User: The target is a leucine-rich repeat domain-containing protein from Planctomycetota: MAGRKTRELMVTGFVLAAIGLPGCGGPEPDAEAKKVAQWVLKAGGTLTVSGAQRRIQSPADLPSGEFAILTIDLSQRPVRDKDLTNLIGLKNLQRLGLYQTEITDKGLKYLSGLQSLTELELSYTSITDKGLAELVKLKNLQKVYLTGTAVTDEGIKKLKEALPSVTVIRL

The starting nanobody is: QVQLVESGGGLVQAEGSLRLSCLVSGDIFSRGQLGWYRQAPGKQREFVARINPLAETLYADSVRGRFTISKDNSKKTLYLQMGSLQPEDTAVYYCRLIYRGEYWGQGTQVTVSS

Where do they meet?

Advisor: On target loops spanning Gln76 to Pro78, Tyr99 to Glu102, Tyr124 to Ser126 and Gly148 to Ala150. The nanobody uses all three CDRs and some framework, numbered here sequentially rather than by an antibody scheme. All structures and effects come from prediction, so real binding may differ.

User: What does G101Y do?

Advisor: This variant is predicted to bind more weakly. The binder's Gly101, in CDR3, grazes target residues Thr149 to Thr152, whereas tyrosine finds no lasting contact. The loop may need glycine's flexibility or small size.

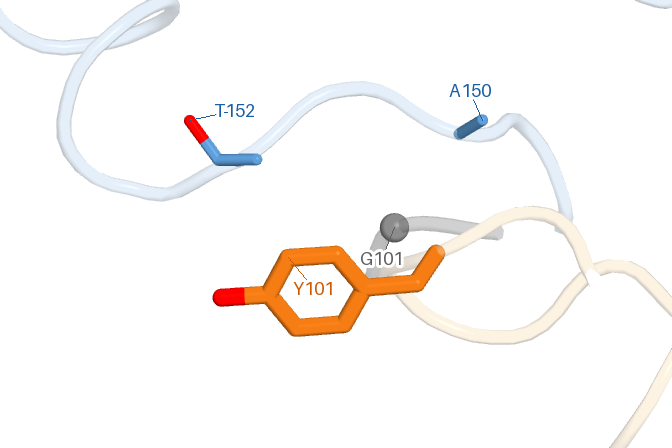
G101Y near target Ala150 and Thr152, with the old side chain gray, the new one orange and target residues blue. Throughout, dashed lines are the polar contacts of just the one model drawn; the text goes by what most predictions agree on, which may be fewer bonds.

User: And R100N, next door?

Advisor: Predicted binding is reduced. The binder's Arg100 lies against target Arg170 despite their like charges. Asparagine removes that repulsion and hydrogen-bonds to Arg170 and the target's Asp153 backbone. However, binder Gln33 and Arg96 lose hydrogen bonds to the target's Thr125 backbone and Ser126 respectively, which may outweigh the local gain.

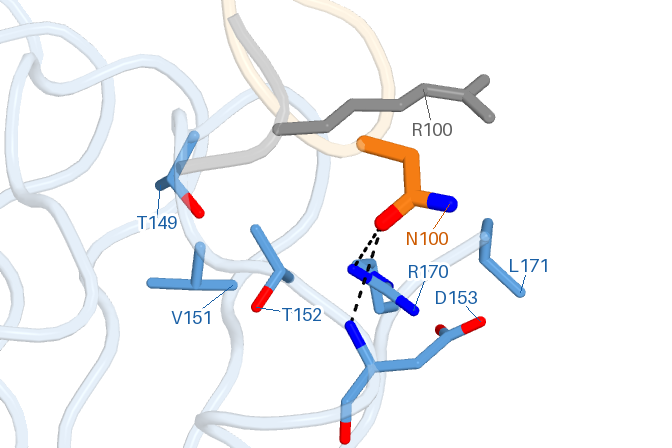
R100N with target Thr149, Asp153 and Arg170.

User: What about N52Y in CDR2?

Advisor: It is predicted to destabilize the complex greatly. The binder's Asn52 rests against target Tyr124, and with tyrosine there is no reliable docked arrangement. The ring may be too bulky.

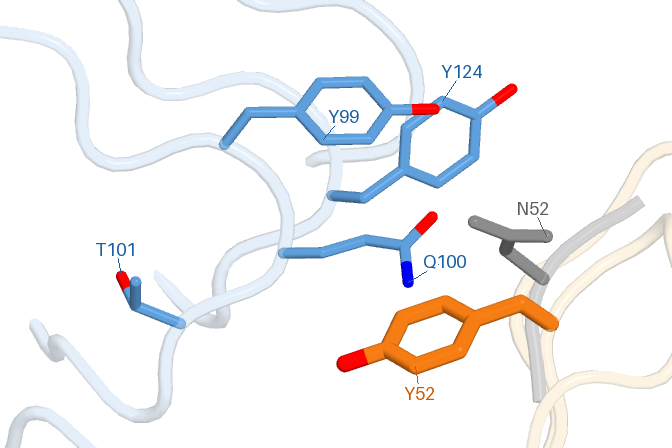
N52Y with target Tyr99, Gln100 and Tyr124.

User: How does N52V compare?

Advisor: It is predicted to bind more weakly than the starting design, though the drop is smaller. The pose is again uncertain. Valine is close to asparagine in size, so the shape or polarity of the side chain beside target Tyr124 probably matters too.

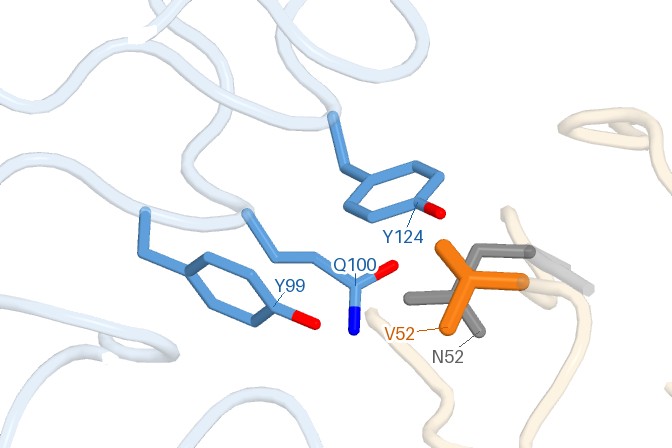
N52V with target Tyr99, Gln100 and Tyr124.

User: What happens with R50H?

Advisor: Predicted binding is sharply reduced. The binder's Arg50, in CDR2, hydrogen-bonds to target Ser126 and the backbones of Thr101 and Tyr124. Histidine gives no dependable pose; being shorter and mostly neutral, it plausibly cannot serve those acceptors.

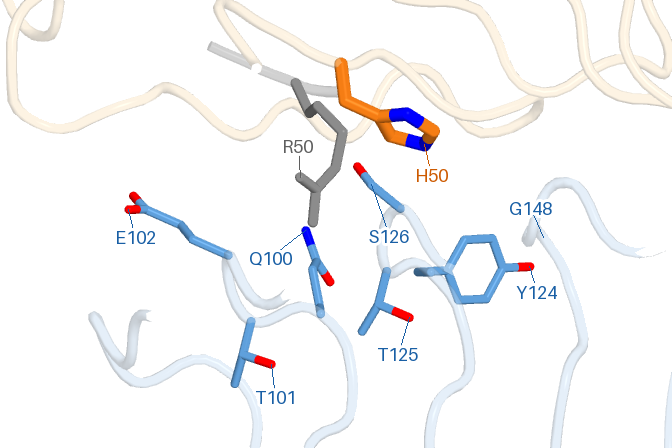
R50H with target Thr101, Tyr124 and Ser126.

User: And Y59L+E102S?

Advisor: The pair is predicted to stabilize the complex and becomes the best design so far. Before and after, binder position 59 in CDR2 only brushes target Glu102, and binder position 102 in CDR3 only brushes target Ala150. The hydrogen bond from binder Arg96 to target Ser126 even disappears. These contacts do not explain the gain, and neither mutation can be credited alone.

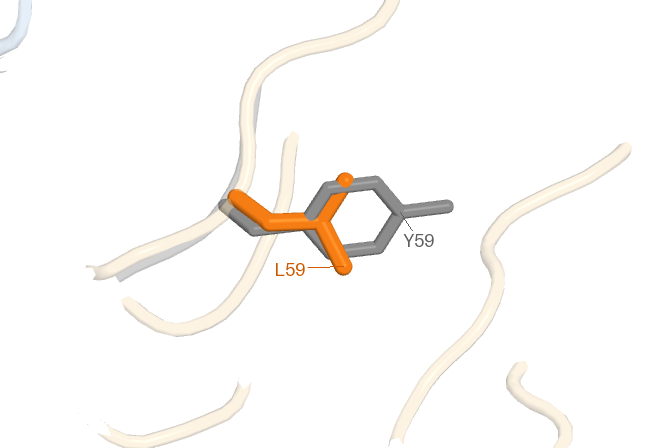
Y59L, with no target residue near enough to draw.

User: On that background, what does P53D do?

Advisor: The variant is predicted to bind far more weakly. The binder's Pro53, in CDR2, sits against the target's Tyr124, and aspartate leaves the docking unresolved. Proline offers a nonpolar surface and stiffens the loop, and a charged replacement probably sacrifices both.

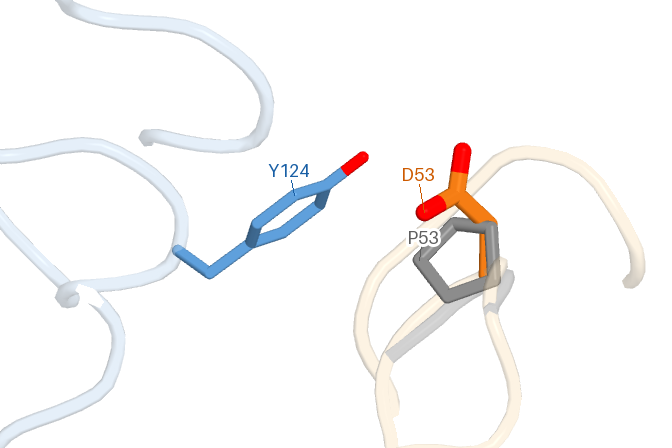
P53D overlaid on the earlier design's pose, with target Tyr124.

User: What about R50K?

Advisor: Predicted binding is improved, making this the best design so far. Lysine keeps arginine's hydrogen bonds to the target's Thr101 and Tyr124 backbones and adds packing against target Gln100, as does binder Asn52. A slimmer side chain that retains positive charge and reach may let CDR2 settle closer.

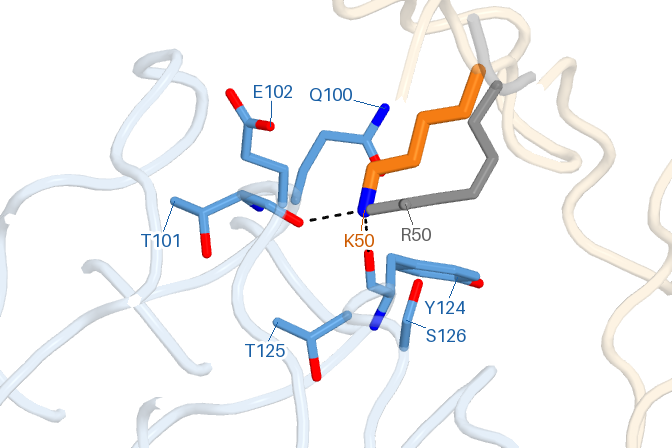
R50K with target Gln100, Thr101, Glu102 and Tyr124.

User: And S102L?

Advisor: This variant is predicted to bind more tightly and takes over as the best design so far. The binder's serine hardly reaches target Ala150, while leucine packs against it, a natural nonpolar pairing. Binder Arg100 also no longer sits close to the like charge of target Arg170, which may help.

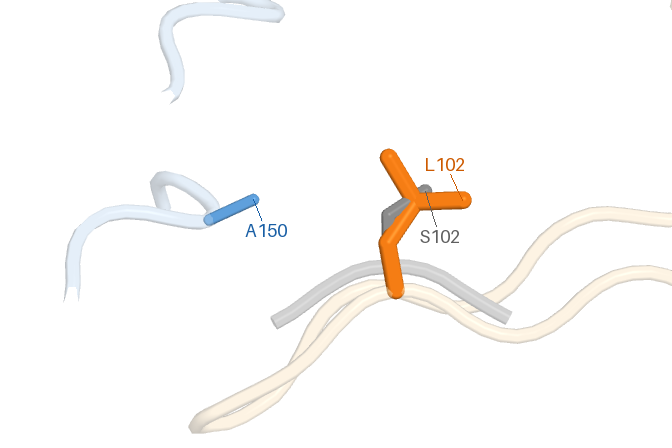
S102L with target Ala150.

User: What does L58Q do in CDR2?

Advisor: It is predicted to destabilize the complex substantially. The binder's Leu58 nestles against target Pro78, Thr101 and Glu102. Glutamine instead hydrogen-bonds to the backbones of target Gln76 and Arg77, and binder Arg100 is again near target Arg170. The new bonds apparently do not repay the lost packing.

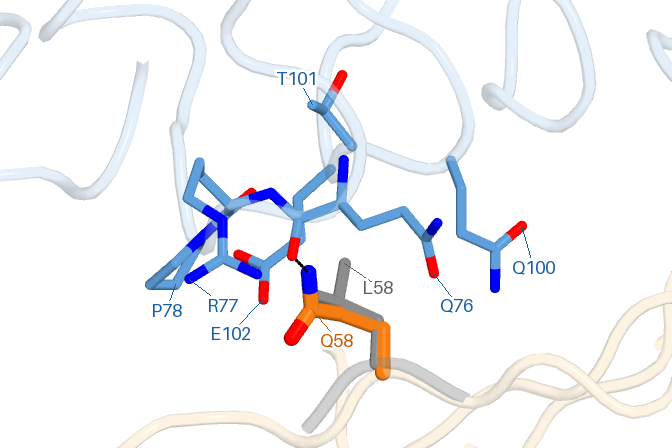
L58Q with target Gln76, Arg77, Pro78, Thr101 and Glu102.

User: How about K50Y?

Advisor: Predicted binding is greatly reduced. In the best design so far, the binder's Lys50 forms a salt bridge with target Glu102, besides its backbone hydrogen bonds and packing on target Gln100. Tyrosine yields no trustworthy pose. Together with histidine, this suggests the position needs a flexible, positive side chain.

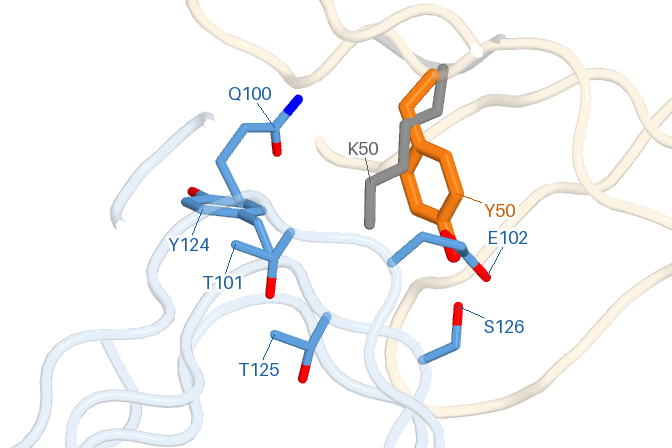
K50Y overlaid on the earlier design's pose, with target Thr101, Glu102 and Tyr124.

User: And L58W?

Advisor: Much weaker binding is predicted. Tryptophan lies against target Gln76, Arg77 and Pro78, giving up leucine's contacts with Thr101 and Glu102. Binder Gln33 gains a hydrogen bond to the target's Tyr124 backbone and binder Asn52 one to target Tyr99, but the arginine repulsion returns. The ring seems too large for leucine's place.

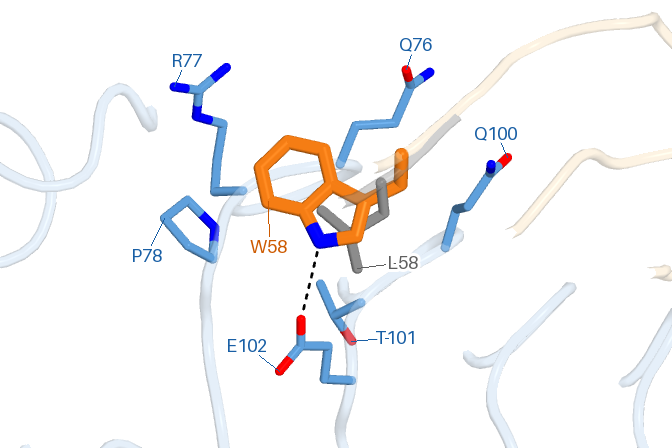
L58W with target Gln76, Arg77, Pro78, Thr101 and Glu102.

User: What about N52K?

Advisor: The complex is predicted to be strongly destabilized. The binder's Asn52 now hydrogen-bonds to target Gln100 and fits against both Gln100 and Tyr124, whereas lysine gives no settled pose. Alongside tyrosine and valine, this points to a spot suited to a compact, neutral, polar group.

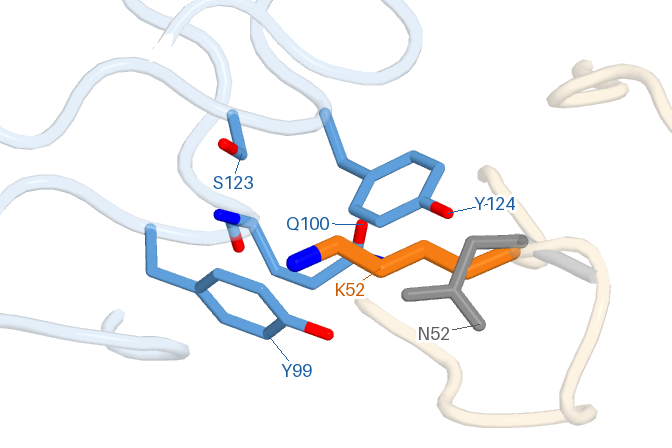
N52K overlaid on the earlier design's pose, with target Tyr99, Gln100 and Tyr124.

User: What does L58D do?

Advisor: Predicted binding is essentially unchanged, and the design keeps Leu58. Aspartate trades leucine's packing for a salt bridge with target Arg80. Binder Phe47 and the Leu59 backbone also engage Arg80, and binder Lys50 packs against target Glu102, while binder Leu102 leaves target Ala150. The charge pairing may provide compensation that glutamine and tryptophan lack.

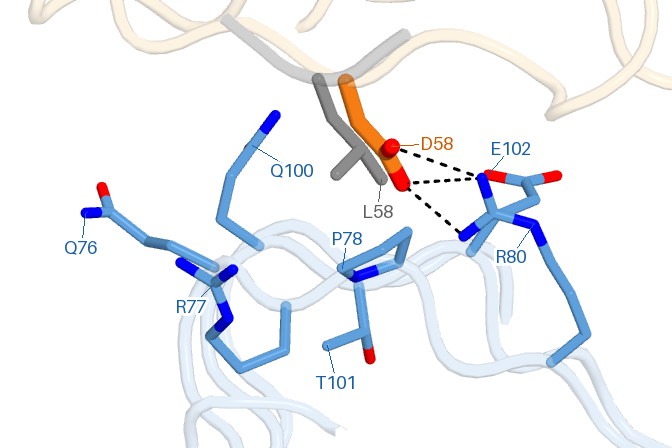
L58D with target Pro78, Arg80, Thr101 and Glu102.

User: And L54N+L59R, both in CDR2?

Advisor: Together they are predicted to bind more weakly. At binder position 54, a glancing contact with target Tyr99 becomes a hydrogen bond, while position 59 only skims target Pro78 either way. Binder Leu102 loses its packing on target Ala150, a possible cause, though the two mutations cannot be judged separately.

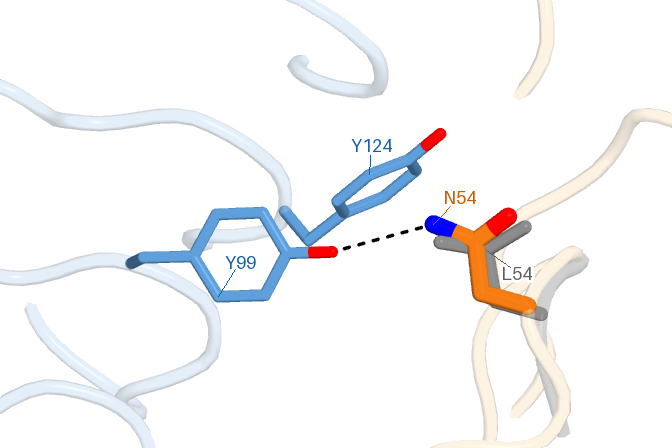
L54N with target Tyr99 and Tyr124.

User: What about R96N+I98Y in CDR3?

Advisor: Predicted binding is severely reduced. In the best design so far, binder Arg96 hydrogen-bonds to target Ser126, and binder Ile98 covers target Thr149 and Ala150. The variant has no convincing pose. Asparagine may be too short, tyrosine too bulky, or both.

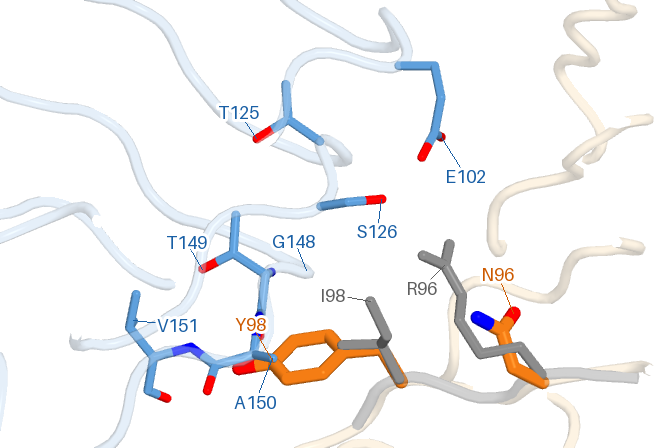
R96N+I98Y overlaid on the earlier design's pose, with target Ser126, Thr149 and Ala150.

User: Which design comes out best overall?

Advisor: The one carrying R50K+Y59L+E102L relative to the start. It is predicted to bind far more tightly, and its interface is modelled with confidence.

Its sequence is: QVQLVESGGGLVQAEGSLRLSCLVSGDIFSRGQLGWYRQAPGKQREFVAKINPLAETLLADSVRGRFTISKDNSKKTLYLQMGSLQPEDTAVYYCRLIYRGLYWGQGTQVTVSS

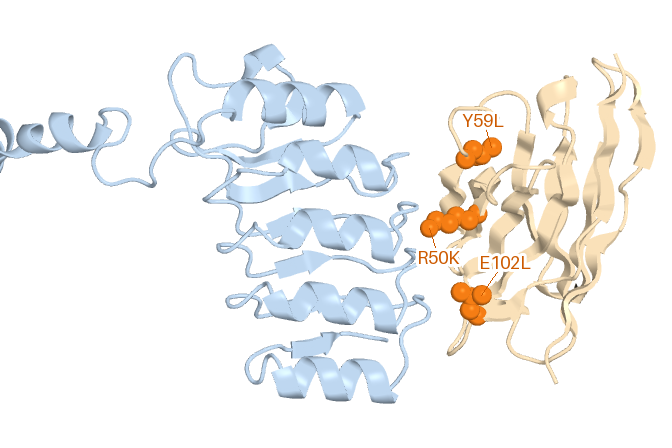
The final complex, with the target pale blue, the binder pale orange and side chains differing from the start as orange spheres.

User: So what does this target want from a binder?

Advisor: The predictions favor a closely fitted CDR2. Binder position 50 does best with lysine, which reaches the target's Thr101 and Tyr124 backbones and pairs with Glu102. Compact, polar Asn52 and rigid Pro53 suit target Tyr124. Position 58 takes leucine against target Pro78, or about equally aspartate paired with target Arg80.

In CDR3, the predictions favor aliphatic Ile98 and Leu102 over target Ala150, with Arg96 reaching target Ser126, and Arg100 and Gly101 retained. The model also has binder Gln33 bonding to the target's Thr125 and Gly148 backbones, Glu56 to target Tyr99, and Tyr37 and Phe47 meeting target Glu102, though none of these is tested by mutation.

The predictions disfavor rings at binder position 50, bulky or nonpolar replacements at 52, aspartate at 53, glutamine or tryptophan at 58, and new hydrogen bonds that come at the expense of existing contacts.